# Tuning a nanobody against an IS200-like transposase domain

The target is a transposase IS200-like domain-containing protein from Planctomycetota: MNDEPLAYFITFTVYGTFLQGDARWWRSRNEGSRPPQPFLEQWHRDRLNHDVVLLDDEQRSVVEAEIQRLCEFRGWELWKANPRSNHVHVVVTATGYNGAKVRDQIKANCTRVIRERWPSFIDRPVWTAGGDWQCVNTEEELEQLIQYAGEAQDRKDRDVG

The starting binder is a 113-residue nanobody: QVQLQESGGGLVQPGGSLRLSCAASGTDVSSAFMGWYRQAPGKERELVASITSGGFLDYAESVEGRFTISRDNVKNTLYLQMNSLKPEDTAMYYCRDIRTGSWGQGTQVTVSS

Structure prediction before any mutation:
Amino acid sequence: MNDEPLAYFITFTVYGTFLQGDARWWRSRNEGSRPPQPFLEQWHRDRLNHDVVLLDDEQRSVVEAEIQRLCEFRGWELWKANPRSNHVHVVVTATGYNGAKVRDQIKANCTRVIRERWPSFIDRPVWTAGGDWQCVNTEEELEQLIQYAGEAQDRKDRDVG
Amino acid sequence: QVQLQESGGGLVQPGGSLRLSCAASGTDVSSAFMGWYRQAPGKERELVASITSGGFLDYAESVEGRFTISRDNVKNTLYLQMNSLKPEDTAMYYCRDIRTGSWGQGTQVTVSS
């Protein structure tokens, strides 16, 4: 019986950037008068213990390089790692590893390299706790998710040019 | 087979609002990885907004703060609420089931003064 997925599709977010209630939809548009919206988003925002600090271009490059280094070290096949300013997508084959463990090892190693280079992160979280992981069970899905991860990140550079 | 049918497009003045709908069959929107894409004349098709099965949201920088992706699991329908529309939002809008690569046929949004 084959219990191993072809890959994992992993998503984790910069601390404070993923909130229930469509936080990104409401942030800049409702400053003067608050329309009816899920108060759950505001409740979560009010409970943040630290400022939101997005990743800059250098930090994104450091995260991408560390994900590649970790995958080489573990013998995992990295299909795509795409750090953006507010989240990271990873598509990876990690035979013999549970998806949550893969996600957590990636997050932990990325935290380490960020804190080594930017000491202001030593006393604060880099990532939202947890994150998502999903099994990828067909080659067709794998191809589509690799493409999605690559498309989404580079839009900013393409759109500006 | 995944089938996606968009609706809700039309002609609107700058600053106006539209809500696009994508009725889905052959996939469960509550657990799917869904997105809205658009293609303006002379441009490549681009991601506008996406939602993972876990509820993580992504928006193109050009629409952030103005557009909202959502889903109604009872109706098995994906939505794109578009507010503060600009002429540069003029495009054919497509619904996509990202994991399967399935596309709808699109709905035209035209924003003109």
């Amino acid at each position: 019986m084959n219990d191993e997925p072809l890959a994992y599709f992993i998503t984790f977010t910069v601390y404070g950037t993923f909130l229930q209630g469509d936080a990104r939809w409401w942030r800049s548009r409702n400053e003067g008068s608050r329309p009816p919206q899920p108060f759950l988003e505001q409740w979560h925002r009010d409970r943040l213990n630290h400022d939101v600090v997005l990743l800059d271009d250098e930090q994104r490059s450091v995260v991408e390089a560390e994900i590649q280094r970790l995958c080489e070290f573990r013998g995992w096949e990295l299909w795509k790692a795409n750090p953006r300013s507010n989240h990271v997508h990873v598509v990876v084959t990690a035979t013999g590893y549970n998806g949550a463990k893969v996600r957590d090892q990636i997050k932990a190693n990325c935290t380490r390299v960020i804190r080594e280079r930017w000491p202001s992160f030593i006393d604060r979280p880099v990532w939202t706790a947890g994150g998502d992981w999903q099994c990828v069970n067909t080659e067709e899905e794998l191809e589509q998710l690799i493409q999605y991860a690559g498309e989404a990140q580079d839009r900013k550079d393409r759109d500006v040019g | 087979q995944v089938q996606l049918q968009e609706s809700g497009g039309g002609l609107v003045q700058p600053g106006g609002s539209l809500r696009l709908s994508c009725a889905a069959s052959g996939t469960d929107v509550s657990s799917a990885f869904m997105g809205w894409y658009r293609q303006a004349p002379g441009k490549e098709r681009e991601l506008v907004a996406s939602i993972t099965s876990g509820g993580f949201l992504d928006y193109a920088e050009s629409v952030e703060g103005r557009f909202t992706i959502s889903r109604d699991n009872v109706k098995n329908t994906l939505y794109l609420q578009m507010n503060s529309l600009k002429p540069e939002d003029t495009a054919m809008y497509y619904c996509r089931d990202i994991r399967t690569g399935s596309w709808g046929q699109g709905t035209q949004v035209t924003v003109s003064s």

The site spans target strands bearing Phe9, His87 and Gln134, a helical stretch bearing Glu141, Gln144, Leu145, Tyr148 and Glu151, and nearby loops. At the start, the binder's Phe33, Leu47, Ser50 and Ile98 gather around the target's Tyr148, while its Asp58, Arg96 and Arg99 form salt bridges. Residues are numbered sequentially along each chain, without an antibody numbering scheme.

Every structure here is a computed model, and every outcome is a prediction, not a measurement. Each variant is built on the best design so far and compared with it.

1. True or false: the Thr52Asn variant is predicted to bind less tightly than the starting design. Prediction: true, by a wide margin. The binder's Thr52, in CDR2, only grazes the target's Gln134, yet with asparagine there the complex has no reliable pose. So faint a contact does not explain the loss, though threonine's branched side chain may help shape the loop. Thr52 stays.

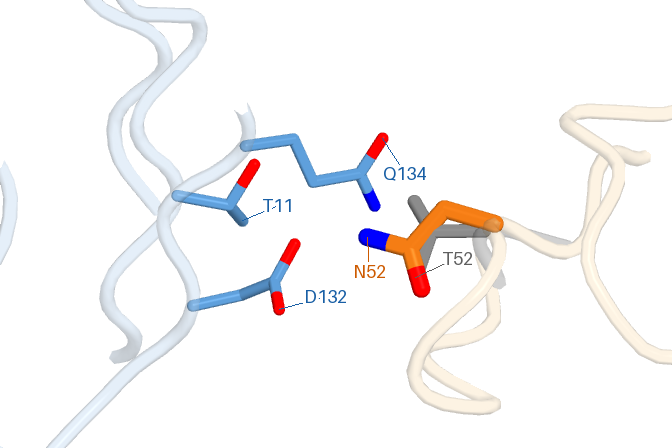
Thr52Asn laid onto the earlier pose near the target's Thr11, Asp132 and Gln134, with the old side chain gray, the new one orange and target residues blue. Throughout, dashed lines are the polar contacts of just the one model drawn; some don't hold up in repeat predictions, and the text doesn't count them.

2. Does Arg96Lys help or harm predicted binding? Prediction: it helps. In CDR3, Arg96 hydrogen-bonds to the target's Gln144 and forms a salt bridge with Glu151. Lysine keeps only the hydrogen bond. The pose shifts, the binder's Ser53 loses its bond to Gln134, and its framework Tyr37 comes to rest against Glu151. The slimmer cation may allow a better fit that outweighs the lost bonds. Lys96 is carried forward.

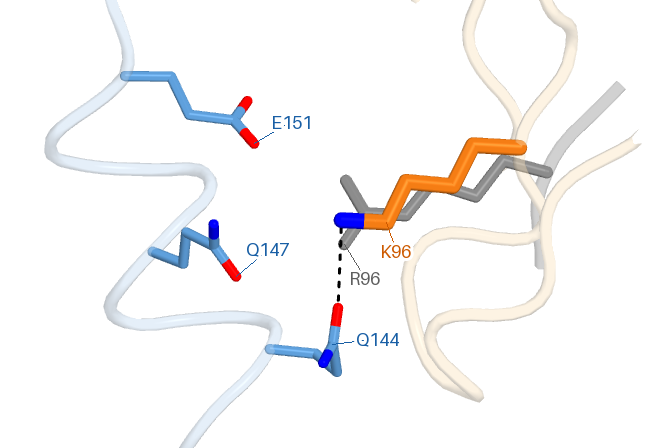
Arg96Lys beside the target's Gln144, Gln147 and Glu151.

3. Where does the Phe33Leu variant land relative to the best design so far? Prediction: above it. Phe33, in CDR1, lies against the target's Phe9, Leu145 and Tyr148. Leucine gives up Leu145 but keeps both aromatic partners, and as the binder shifts, its Ser53 regains the hydrogen bond to Gln134. A smaller, more flexible side chain seems to suit this hydrophobic patch. Leu33 is kept.

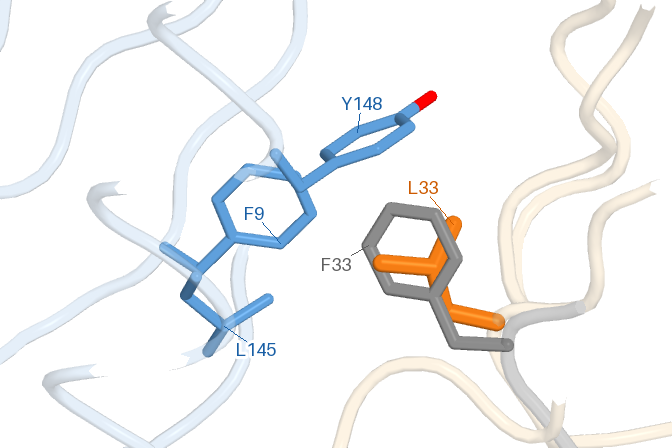
Phe33Leu with the target's Phe9, Leu145 and Tyr148.

4. Will Leu33Pro let the modelled binder engage the target more strongly? Prediction: no, far less strongly. Leucine reaches the target's Phe9 and Tyr148, whereas the proline variant finds no dependable placement. Proline has little reach, constrains the backbone and lacks an amide hydrogen, any of which could unsettle this spot. Leu33 remains.

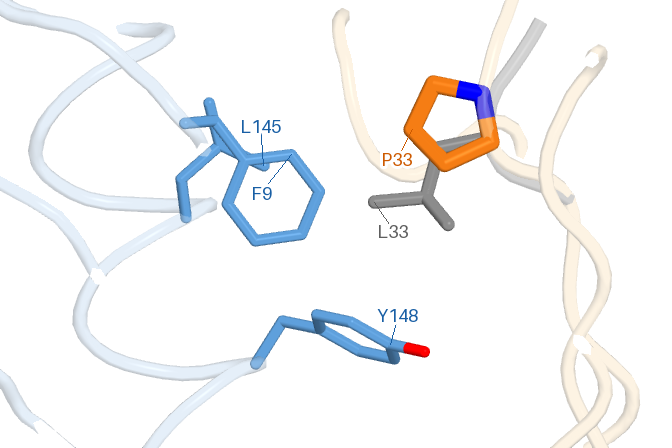
Leu33Pro laid onto the earlier pose, near the target's Phe9, Leu145 and Tyr148.

5. Do Leu33Ile, Gly54Ala and Ile98Leu together weaken or strengthen the predicted association? Prediction: they weaken it greatly. Ile33 still meets the target's Phe9 and Tyr148, and Leu98 in CDR3 still meets Tyr148. Ala54 in CDR2 touches Asp132, where glycine had no steady partner. The pose moves, and the binder's Asp58 trades its salt bridge with Arg84 for contact with Ala152. That trade may be costly, but this variant cannot tell us which change is responsible. All three are dropped.

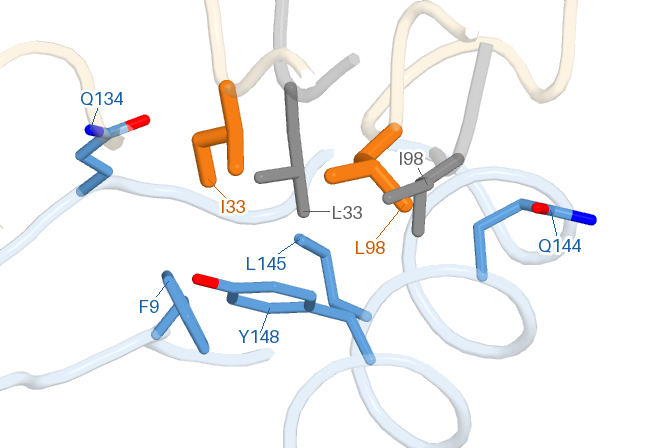
Leu33Ile and Ile98Leu among the target's Phe9, Gln134, Gln144, Leu145 and Tyr148.

6. Up, down or flat: how does Lys96Tyr affect predicted binding? Prediction: sharply down. Tyrosine hydrogen-bonds to the target's Gln144, as lysine and arginine do, so that bond cannot be what separates them. The pose shifts and the binder's Tyr37 comes away from Glu151. A rigid, neutral ring probably suits this position less than a flexible cation near the acidic helix. Lys96 stays.

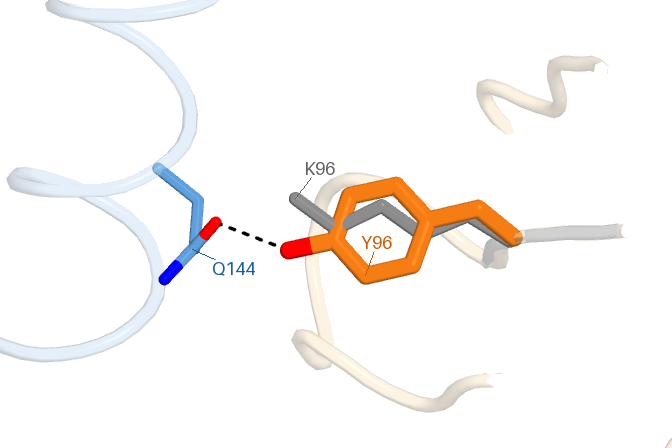
Lys96Tyr at the target's Gln144, with the old binder laid onto the new pose.

7. True or false: the Gly55Ser variant is predicted to bind less tightly than the best design so far. Prediction: false, binding is roughly equal. Gly55 in CDR2 has no steady contact, and serine only brushes the target's Phe18. There appears to be room for a small polar group, but little for it to do. Glycine is retained.

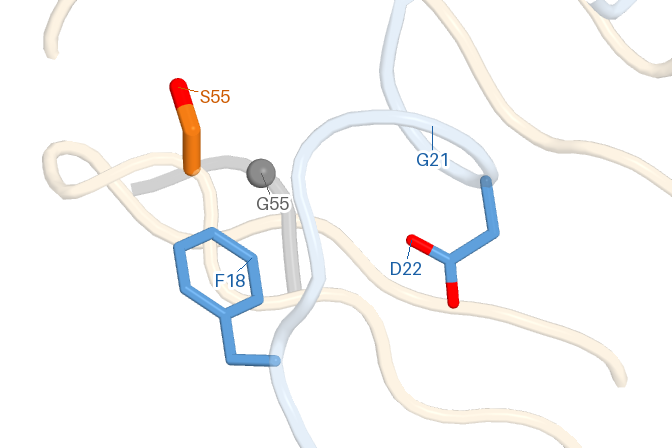
Gly55Ser near the target's Phe18, Gly21 and Asp22.

8. Does Gly55Asp help or harm predicted binding? Prediction: neither, really. The pose shifts, but aspartate, like serine, makes only a glancing contact with the target's Phe18 where glycine made none. Its charge finds no partner, which suggests a tolerant position at the edge of the interface. Gly55 again stays.

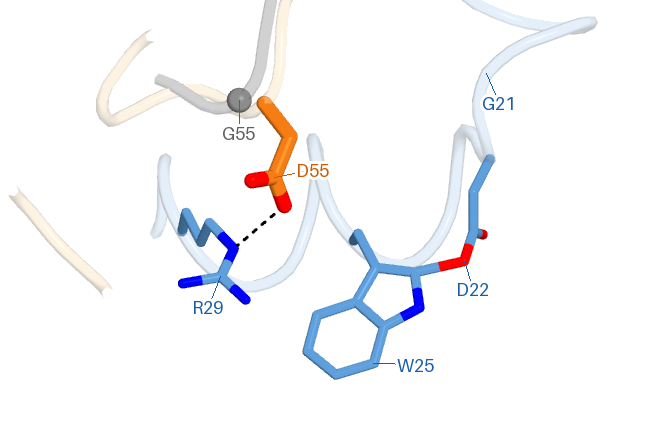
Gly55Asp with the target's Gly21, Asp22, Trp25 and Arg29.

9. Where does the Leu57Gln variant land relative to the best design so far? Prediction: on par. Leu57 in CDR2 touches the target's Arg24 in the starting design, but by now it has no lasting contact. Glutamine makes none either, despite a shift in pose, so swapping a greasy side chain for a polar one probably matters little here. Leu57 is left in place.

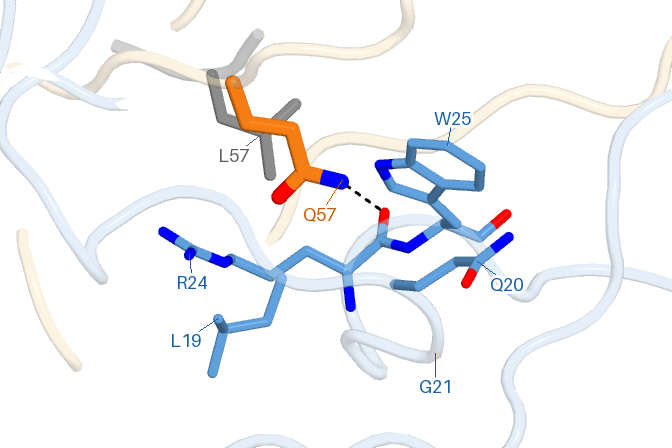
Leu57Gln near the target's Leu19, Gln20, Gly21, Arg24 and Trp25.

10. Will Leu33Val let the modelled binder engage the target more strongly? Prediction: no, less strongly. Valine keeps leucine's contact with the target's Tyr148 but loses Phe9. The binder shifts and its Leu57 picks up Gly21, evidently too little to compensate. One carbon smaller than leucine, valine likely underfills the hydrophobic patch. Leu33 is retained.

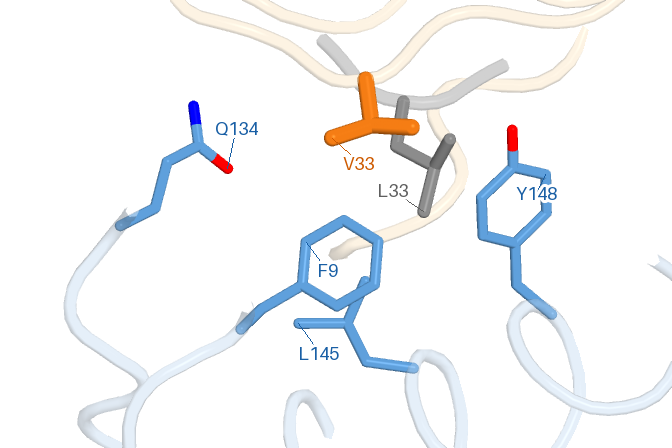
Leu33Val with the target's Phe9, Gln134, Leu145 and Tyr148.

11. Does Arg99Asp weaken or strengthen the predicted association? Prediction: it weakens it severely. Arg99 in CDR3 forms a salt bridge with the target's Glu141, hydrogen-bonds to the backbone of Cys135 and leans on Leu145. With aspartate, no credible pose emerges. A short acid is unlikely to span those partners and would be expected to repel Glu141. Arg99 stays.

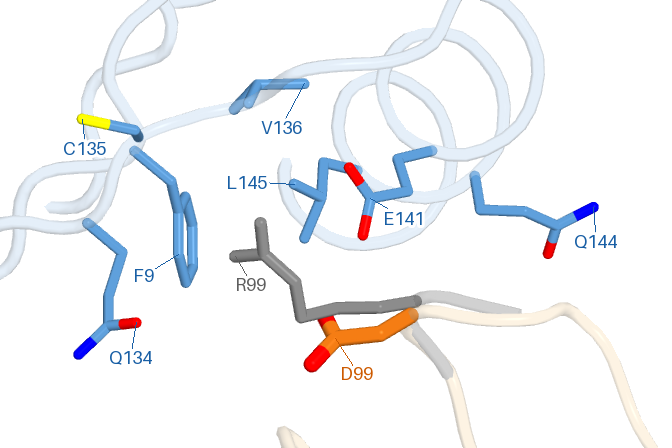
Arg99Asp laid onto the earlier pose, near target residues including Cys135, Glu141 and Leu145.

12. Up, down or flat: how does Leu33Ile alone affect predicted binding? Prediction: flat. The pose moves, but isoleucine meets the target's Phe9 and Tyr148 just as leucine does. Since it branches like valine, size seems to matter more than branching. The large drop in variant 5 therefore probably involves Gly54Ala, Ile98Leu or the way the changes combine. Leucine remains.

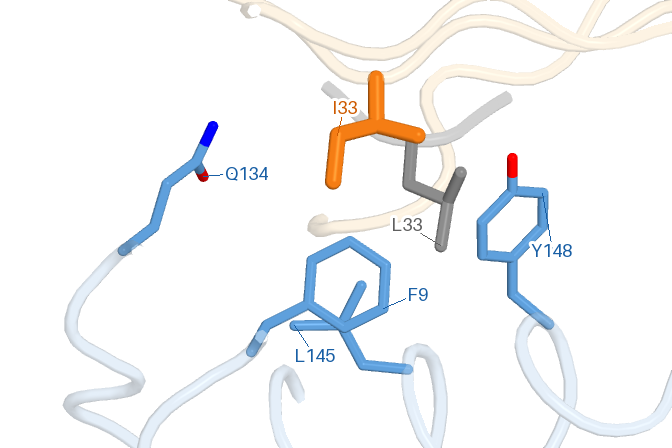
Leu33Ile with the target's Phe9, Gln134, Leu145 and Tyr148.

13. True or false: the variant combining Asp58Glu, Tyr59Phe and Ile98Val is predicted to bind less tightly than the best design so far. Prediction: false, it binds more tightly. In CDR2, Asp58 bridges to the target's Arg84 and touches His87. The longer Glu58 gives up that bridge, hydrogen-bonds to His87 and His89, and rests against His87 and Ala152. Phe59 skims Gln153, where tyrosine had no steady contact, and Val98 keeps isoleucine's contact with Tyr148. The pose shifts, bringing the binder's framework Glu64 against Arg155. The histidine bonds are a plausible source of the gain, but no change is tested alone. All three are carried forward.

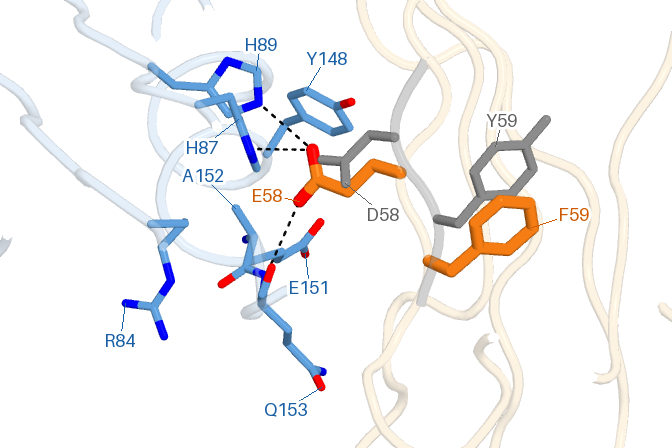
Asp58Glu and Tyr59Phe near target residues including Arg84, His87, His89, Ala152 and Gln153.

14. Does Leu33Ala help or harm predicted binding? Prediction: it harms it badly. In the current pose, Leu33 contacts only the target's Tyr148, yet trimming it to a methyl group leaves no trustworthy complex. This fits the valine result, suggesting that the position needs enough hydrophobic bulk even when Phe9 is out of reach. Leu33 stays.

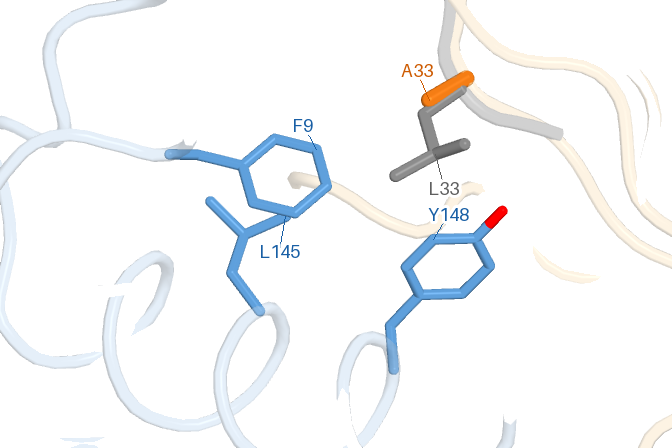
Leu33Ala laid onto the earlier pose, near the target's Phe9, Leu145 and Tyr148.

15. Where does the Gly101Leu variant land relative to the best design so far? Prediction: below it. Gly101 in CDR3 lies just within reach of the target's Gln144. Leucine presses against Glu140 and adds a backbone hydrogen bond to it, but the binder's Tyr37 loses both its packing against Glu151 and the hydrogen bond it now makes there. The new contacts seem to be worth less than those lost farther along the helix. Gly101 is kept.

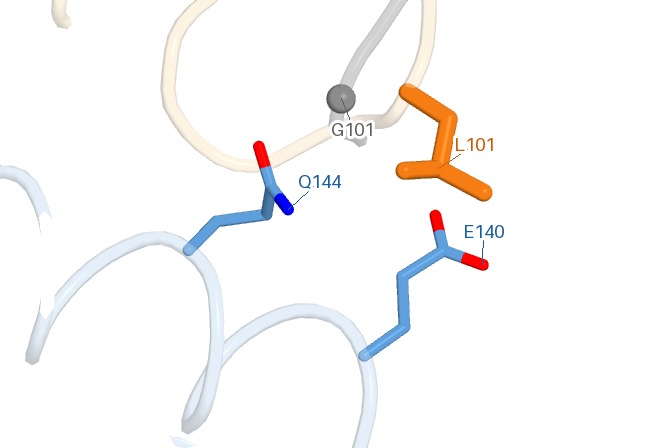
Gly101Leu beside the target's Glu140 and Gln144.

The best design overall is variant 13, carrying Phe33Leu, Asp58Glu, Tyr59Phe, Arg96Lys and Ile98Val. It is predicted to bind far better than the start, although its modelled interface is only moderately confident.

Its sequence is: QVQLQESGGGLVQPGGSLRLSCAASGTDVSSALMGWYRQAPGKERELVASITSGGFLEFAESVEGRFTISRDNVKNTLYLQMNSLKPEDTAMYYCKDVRTGSWGQGTQVTVSS

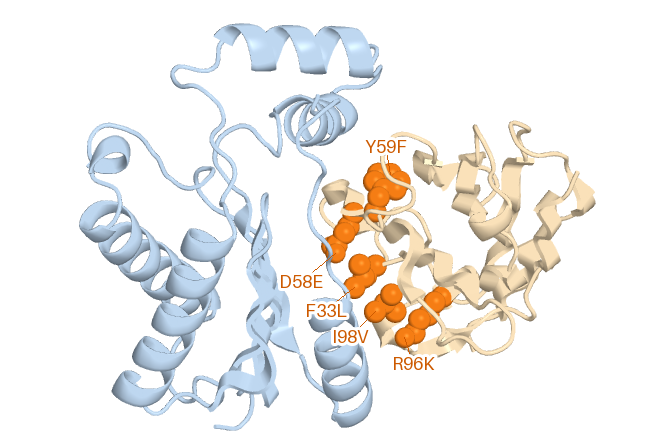
The whole final complex, with the target pale blue, the binder pale orange and the side chains that differ from the start as orange spheres.

So what does this target want? The predictions favor a medium-sized aliphatic side chain, leucine or isoleucine, at binder position 33. It sits against the target's Tyr148, alongside the binder's Val98 and hydrogen-bonding Ser50. In CDR3, they favor lysine at 96 for the target's Gln144, and a long cation, arginine, at 99 for Glu141, Gln134 and the Cys135 backbone.

In CDR2, the favored design has Glu58 reaching the target's His87 and His89, though its benefit is not separable from Phe59 and Val98. The binder's Ser53 bonds to Gln134, and its Phe56 covers Thr13, Phe18 and His87. The framework takes part too, with Tyr37 and Leu47 on the target's Glu151, and Glu61 and Glu64 along the loop from Gln153 to Lys156. Binder positions 55 and 57 tolerate the polar changes tried, without gain.

The predictions argue against proline, alanine or valine at binder position 33, asparagine at 52, tyrosine at 96, aspartate at 99 and leucine at 101. They also urge caution with Gly54Ala and Ile98Leu, and with any change that pulls the binder's Tyr37 away from the target's Glu151.